The target is a hemerythrin-like domain-containing protein from Asticcacaulis.

Target sequence: MDIYGYIKKDHRRFEDLMEQVEKARTTAKRLDVFRTLKAELIIHAKAEEQSLYAAMDKATRSKAVEKKLDHTTEEHDEIEGFLKQISAASPSSDQWMIHFGELKHACAHHFEEEEGTLFEKAKGYFDAAQARQLAKDMDALKREMMADA

Starting minibinder sequence: MIKELKKEFKKYGLEDEFKAELKPFRKNFRSMVRLAKQNGNPKIVKEFYKRFTKLFGKLARRELRRYIKSR

Structure prediction before any mutation:
């Protein structure tokens, strides 16, 4: 599996976890699923920055690609901000649901943009073997971060 | 605001890019309307629309500025 398939697989899992949050029948279940989603989103974002984004930043001389990387990193920060707002809100409150909706929107925007234009730019820098190695790098980073959690 | 952003993207020939920006907004908004209906609160739907539209506008304008600078 290359880095593009690896990241897409994570994104589909996050979409599934967000759907589970929506369908949870109890506040306790909703919080349990959200806790899993929050932890995995944060680990994914940091591992992605330390693997794919770092490799692209090292490989590129294009200001457009550099600005794209800044943009996608900024989206990670925005997602983390919504995660904090949700965590700070009462689980049964309107505010919790509003911030969860904002998280979903930010994630959907980020996933679509990343799987589209960012991946197309990345494929200009990495051959198939390099893309497979990046997946191994990201997986190792995620396993390390999960062990430290 | 969405109509004005659509006109700006169209001005630069970026209608497909605008549709790509709008697609996740519409999908997410439908999902959150469903969740709000489960809780029976019309005011929360209105607040979702306001916040999602504001966030969409922020993200779409940022993409448009980036595209213009890369020309």
């Amino acid at each position: 599996m290359d880095i593009y398939g690896y990241i897409k697989k994570d994104h589909r899992r996050f979409e599934d976890l967000m759907e589970q949050v929506e369908k949870a029948r109890t506040t306790a279940k909703r919080l349990d699923v959200f806790r899993t989603l929050k932890a995995e989103l944060i680990i994914h974002a940091k591992a992605e920055e330390q693997s794919l984004y770092a490799a692209m930043d090292k490989a590129t001389r294009s200001k457009a690609v550099e600005k794209k990387l800044d943009h996608t990193t900024e989206e990670h920060d925005e997602i983390e901000g919504f995660l904090k707002q949700i965590s700070a809100a009462s689980p049964s409150s309107d505010q919790w649901m509003i911030h969860f909706g904002e998280l979903k929107h930010a994630c959907a925007h980020h996933f679509e943009e990343e799987e589209g234009t960012l991946f197309e730019k990345a494929k200009g820098y990495f051959d198939a073997a390099q893309a497979r190695q990046l997946a191994k790098d990201m997986d190792a980073l995620k396993r390390e971060m999960m062990a430290d959690a | 605001m969405i109509k004005e952003l659509k006109k700006e993207f169209k001005k630069y020939g970026l209608e497909d890019e605008f549709k790509a920006e709008l697609k996740p907004f519409r999908k997410n908004f439908r999902s959150m309307v469903r969740l709000a209906k489960q809780n029976g609160n019309p005011k929360i739907v209105k607040e979702f629309y306001k916040r999602f539209t504001k966030l969409f506008g922020k993200l779409a304008r940022r993409e448009l500025r980036r595209y213009i600078k890369s020309r």

All structures and binding outcomes described here were predicted by computation, and none was measured in an experiment.

The first step was F56->I, and predicted affinity fell. F56, in the binder's third helix, had only grazed the target's H105, yet with isoleucine there the complex could not be modelled with confidence. So light a contact does not explain the loss, though the ring may have helped hold the binder's own helices in place. The starting sequence remained the best design so far.

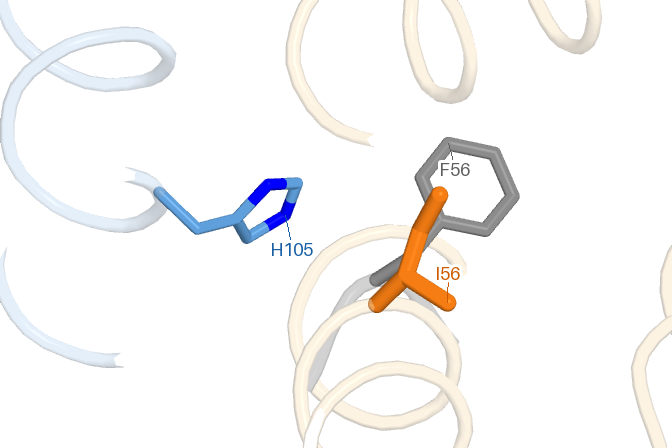
F56->I beside the target's H105, with the old side chain in gray, the new one in orange and target residues in blue. Here and below, any dashes link polar atoms that lie close in one sampled model; only those that persist from model to model count as bonds in the text.

With P24->I, in the binder's second helix, predicted affinity rose. Proline had rested against the target's A108, and isoleucine kept that contact while also reaching E112. The larger nonpolar side chain probably covered more surface, and removing a proline, which cannot donate a backbone hydrogen bond, may have steadied the helix. The mutation was kept.

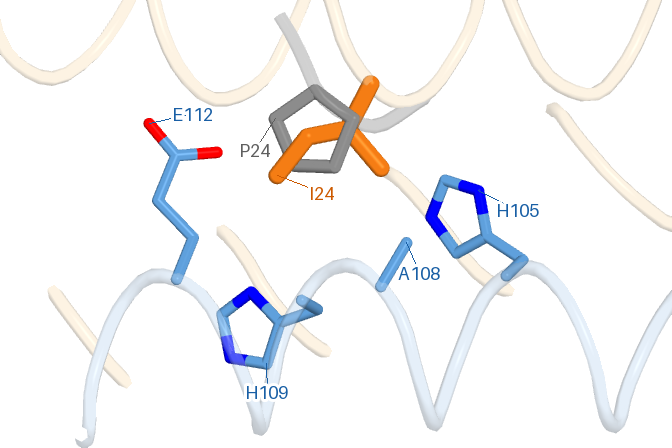
P24->I with the target's H105, A108, H109 and E112.

Further along that helix, L35->F raised predicted affinity and was carried forward. Leucine had touched only the target's E22, whereas phenylalanine lay against E22, R30, W96, M97 and F100. The broad ring seems to have suited this patch of aromatic and long side chains. Nearby, the binder's M32 gained contact with the target's E22, while the distant binder residue R62 lost its salt bridge to the target's E74.

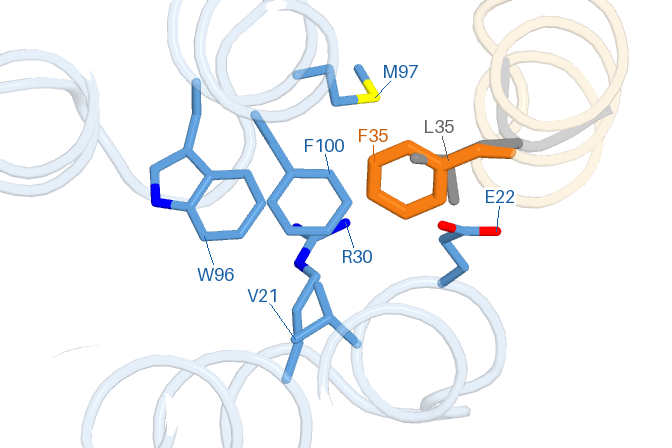
L35->F among the target's V21, E22, R30, W96, M97 and F100.

R66->K, late in the third helix, left predicted affinity essentially unchanged. Both side chains leaned on the target's H71, and both placed a positive charge near its positive K68. Lysine added a salt bridge to the target's E113, but this brought no clear benefit, perhaps because exposed charges are already well satisfied by water. The best design so far retained arginine.

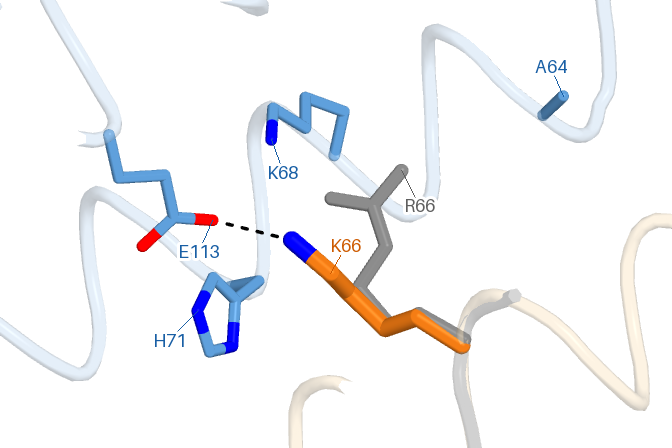
R66->K near the target's A64, K68, H71 and E113.

Predicted affinity fell with the next step, F48->W. Phenylalanine, in the third helix, had sat against the target's M97 and I98. Tryptophan preserved those contacts and added a hydrogen bond to the M97 backbone. Elsewhere, the binder's N28 lost the target's K104 and its I24 picked up the target's H109, so the bulkier ring may have shifted how the binder sat. Phenylalanine stayed.

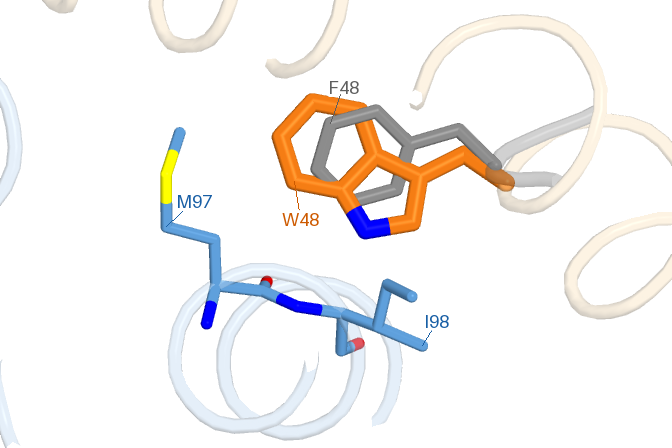
F48->W against the target's M97 and I98.

M32->L, in the second helix, lowered predicted affinity and was set aside. Methionine had stretched across the target's E22, F100 and G101, and leucine kept F100 and G101 but missed E22. Glycine has no side chain and leaves a shallow hollow on a helix, which a long, flexible methionine may fit better than a branched leucine. The salt bridge from the binder's R62 to the target's E74 returned without rescuing the design.

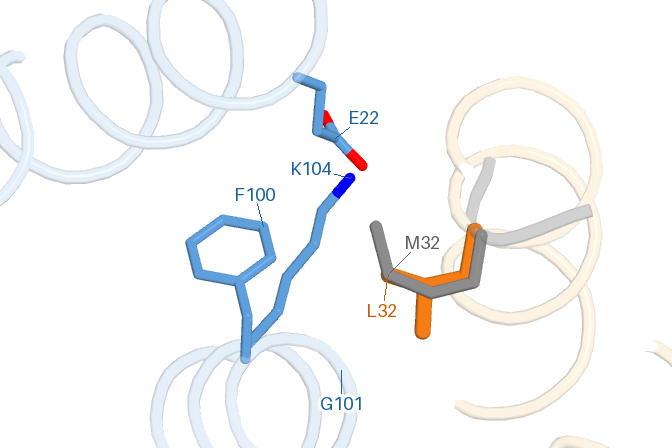
M32->L with the target's E22, F100, G101 and K104.

N41->K, in the loop between the binder's second and third helices, brought a large rise in predicted affinity. Asparagine had hydrogen-bonded to the target's D94 and touched M97. Lysine still touched M97, but now formed a salt bridge with D94 and a hydrogen bond to the backbone of the target's S92. Its length and positive charge probably anchored this end of the interface. The binder's R62 also regained its salt bridge to the target's E74, and this became the best design so far.

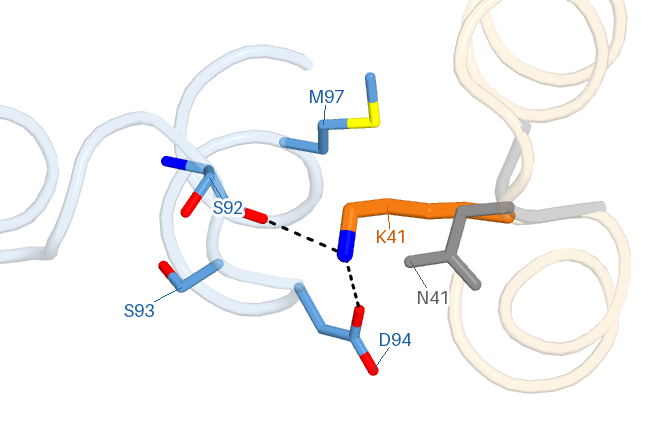
N41->K beside the target's S92, S93, D94 and M97.

When M32->Q was tried, predicted affinity fell. Glutamine held only the target's G101, giving up the contacts methionine had made with E22 and F100. The binder's N28 and E47 also came away from the target's K104 and I98, respectively. Glutamine is about as long as methionine, so its polar tip was probably a poor match for the F100 ring. Methionine was retained.

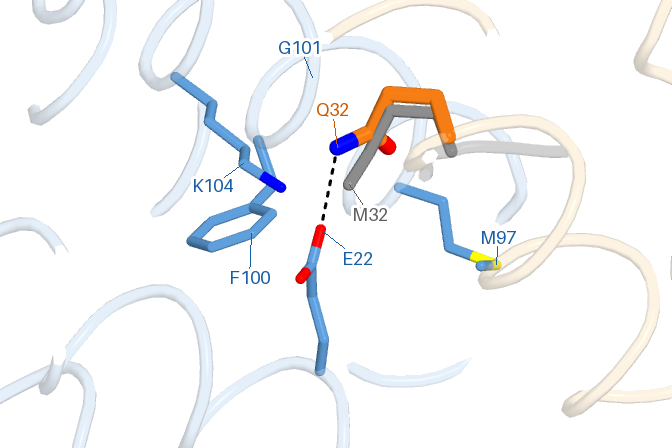
M32->Q with the target's E22, M97, F100, G101 and K104.

The mutation R66->L raised predicted affinity and was adopted. In the best design so far, arginine had formed a salt bridge with the target's E113 but also sat near the like charge of K68. Leucine gave up both and nestled against the target's K67, K68 and H71, while the binder's S70 gained contact with the target's A64. Lysine side chains have nonpolar stems, and packing against them without repulsion appears to have been worth more than the salt bridge. This would also explain why R66->K, which kept the charge, made little difference.

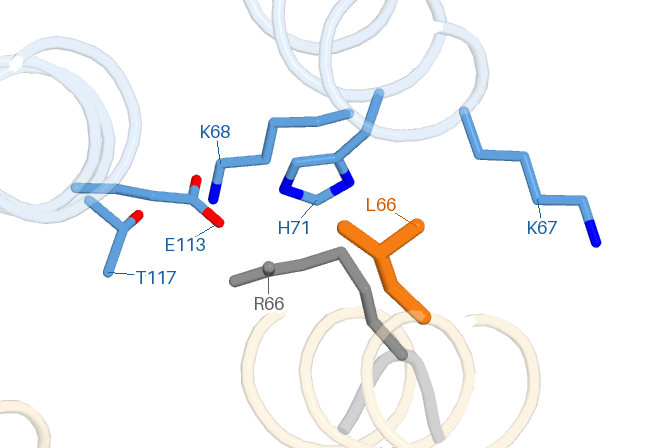
R66->L among the target's K67, K68, H71, E113 and T117.

N28->R and E47->Q were made together, and predicted affinity fell sharply. In the second helix, asparagine had lain against the target's K104, whereas arginine merely brushed A108. In the third, glutamine touched the target's I98 just as glutamate had, and the binder's F52 shifted from the target's H105 to E102. Repulsion between arginine and K104 is a plausible cause, but neither mutation was tested alone. Both were dropped.

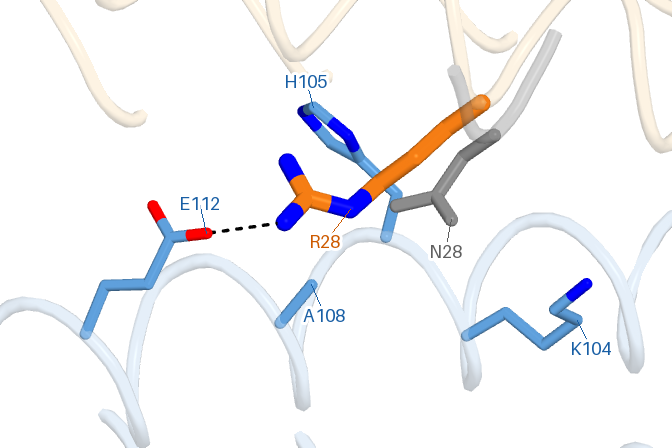
N28->R near the target's K104, H105, A108 and E112.

Combining I44->Y with R51->F, both in the third helix, caused a large fall in predicted affinity. Tyrosine gained a hydrogen bond to the target's D94 but lost isoleucine's contact with M97. Phenylalanine still touched the target's I98 but lacked arginine's packing and salt bridge with E102. Further along, the binder's L55, K58 and L59 lost their respective contacts with the target's F82, E78 and H109, suggesting that the helix had shifted. The blame could not be divided, and neither mutation was kept.

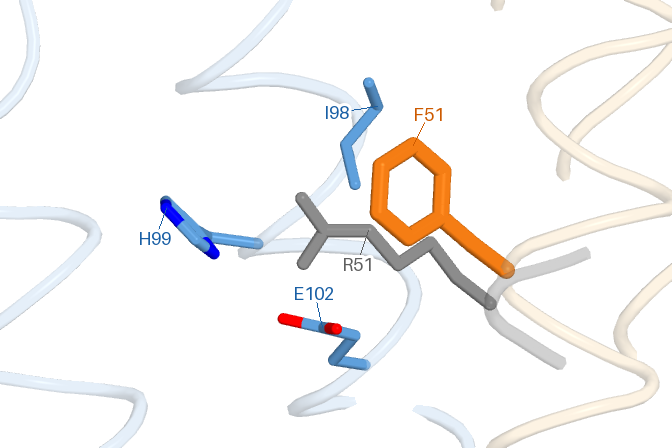
R51->F beside the target's I98, H99 and E102.

Predicted affinity fell with M32->H, so methionine stayed. Histidine kept contact with the target's F100, G101 and K104, added M97, and hydrogen-bonded to K104 and the M97 backbone. However, it lost the target's E22, and the neighbouring binder residue S31 lost its hydrogen bonds to E22 and K104. The rigid ring seems to have gained bonds at its neighbour's expense. Leucine, glutamine and histidine had all lacked methionine's combination of reach, flexibility and nonpolar character.

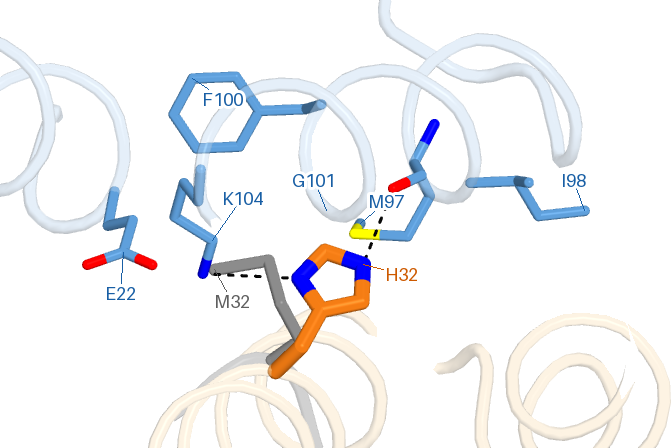
M32->H with the target's E22, M97, I98, F100, G101 and K104.

The pair E21->N and N28->W, both in the second helix, sent predicted affinity steeply down and was discarded. Glutamate had hydrogen-bonded to the target's H109, which the shorter asparagine scarcely reached. Tryptophan extended position 28's contacts from the target's K104 to H105 and A108, but the binder's F52, R62 and L66 lost contacts with the target's H105, E75 and K68, respectively. The lost hydrogen bond, crowding by the large ring, or both could have been responsible.

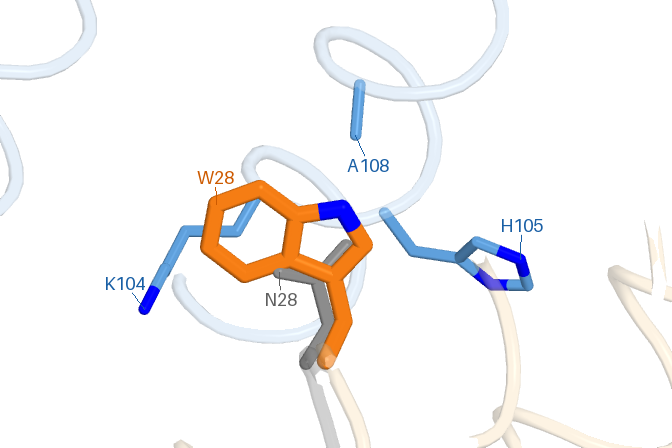
N28->W against the target's K104, H105 and A108.

On its own, I44->F lowered predicted affinity. Phenylalanine kept isoleucine's contacts with the target's D94 and M97 and added I98, so the contacts do not account for the fall. Taken with the earlier tyrosine design, the result suggested that an aromatic ring fitted this site less comfortably than isoleucine, which was retained.

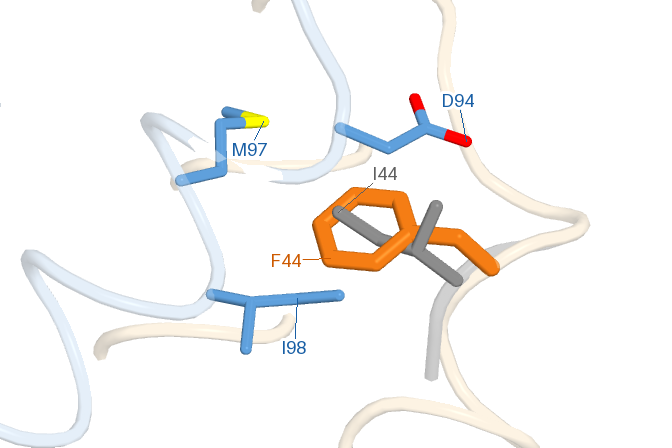
I44->F with the target's D94, M97 and I98.

A36->N, in the second helix, also made predicted affinity fall, and alanine stayed. Neither side chain did more than skim the target's M97. The binder's K41 gained contact with the target's S93, but its I44 and S70 lost the target's M97 and A64. The effect was probably indirect, since asparagine is less favourable in a helix than alanine and may have disturbed the packing nearby.

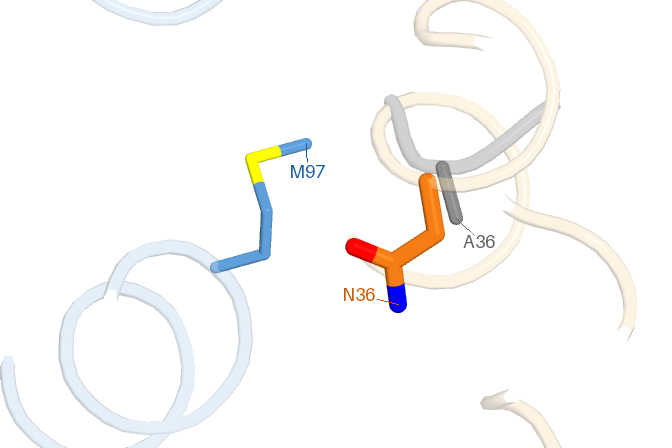
A36->N near the target's M97.

With F25->Y and E63->D together, predicted affinity rose, and both were kept. In the second helix, tyrosine lay against the target's H105 as phenylalanine had. In the third, aspartate formed hydrogen bonds to the target's H71 and H109 that glutamate had not, although it stayed near the like charge of E113 and was now close to E75 too. The binder's N28 gained a hydrogen bond to the target's G101 backbone and contact with H105, while the binder's F52 and R62 lost the target's H105 and E75. The histidine bonds offer a plausible explanation, but neither mutation can be credited alone.

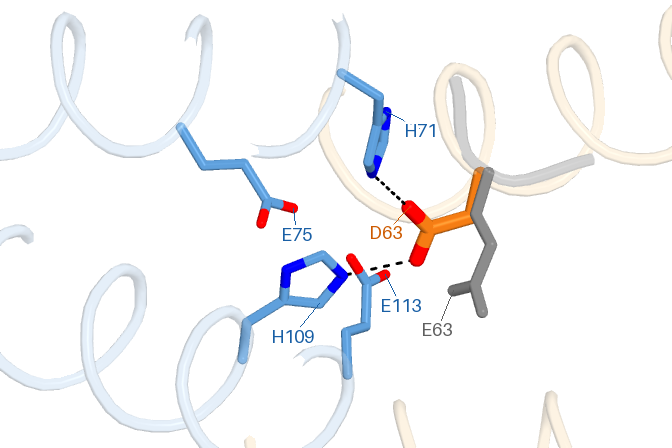
E63->D among the target's H71, E75, H109 and E113.

This was the best design overall, carrying P24->I, F25->Y, L35->F, N41->K, E63->D and R66->L. Its predicted affinity was far above that of the starting design, and its interface was modelled with confidence.

Final sequence: MIKELKKEFKKYGLEDEFKAELKIYRKNFRSMVRFAKQNGKPKIVKEFYKRFTKLFGKLARRDLRLYIKSR

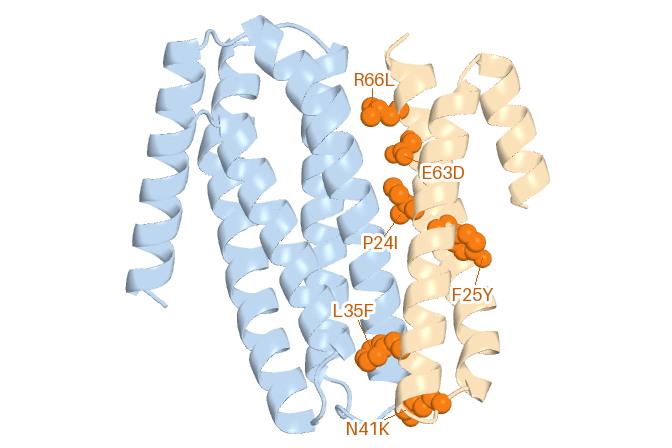
The whole final complex, with the target in pale blue, the binder in pale orange and side chains that differ from the start as orange spheres.

The predictions favor a binder that covers the target's helical face from M97 to H109 with well-fitted, mostly nonpolar side chains. That means phenylalanine at binder position 35 against the target's M97 and F100, flexible methionine at 32 over G101, isoleucine at 44 and phenylalanine at 48 by M97, and phenylalanine at 56 near H105. At the edges, they favor isoleucine at 24 on the target's A108 and E112, and leucine rather than a positive charge at 66 beside K68.

Among polar residues, the clearest predicted gain came from lysine at binder position 41, facing the target's D94 and S92. The best design also paired the binder's R51 with the target's E102, and its K58 and R62 with the acidic patch at E74 and E78. Asparagine at 28, tyrosine at 25 and aspartate at 63 have support only from combined mutations. The predictions argue against aromatic rings at 44, tryptophan at 48, asparagine at 36, isoleucine at 56 and the replacements tried at 32, and more tentatively against bulky residues at 28. An extra hydrogen bond or salt bridge did not by itself ensure a rise in predicted affinity, particularly when neighbouring contacts were lost.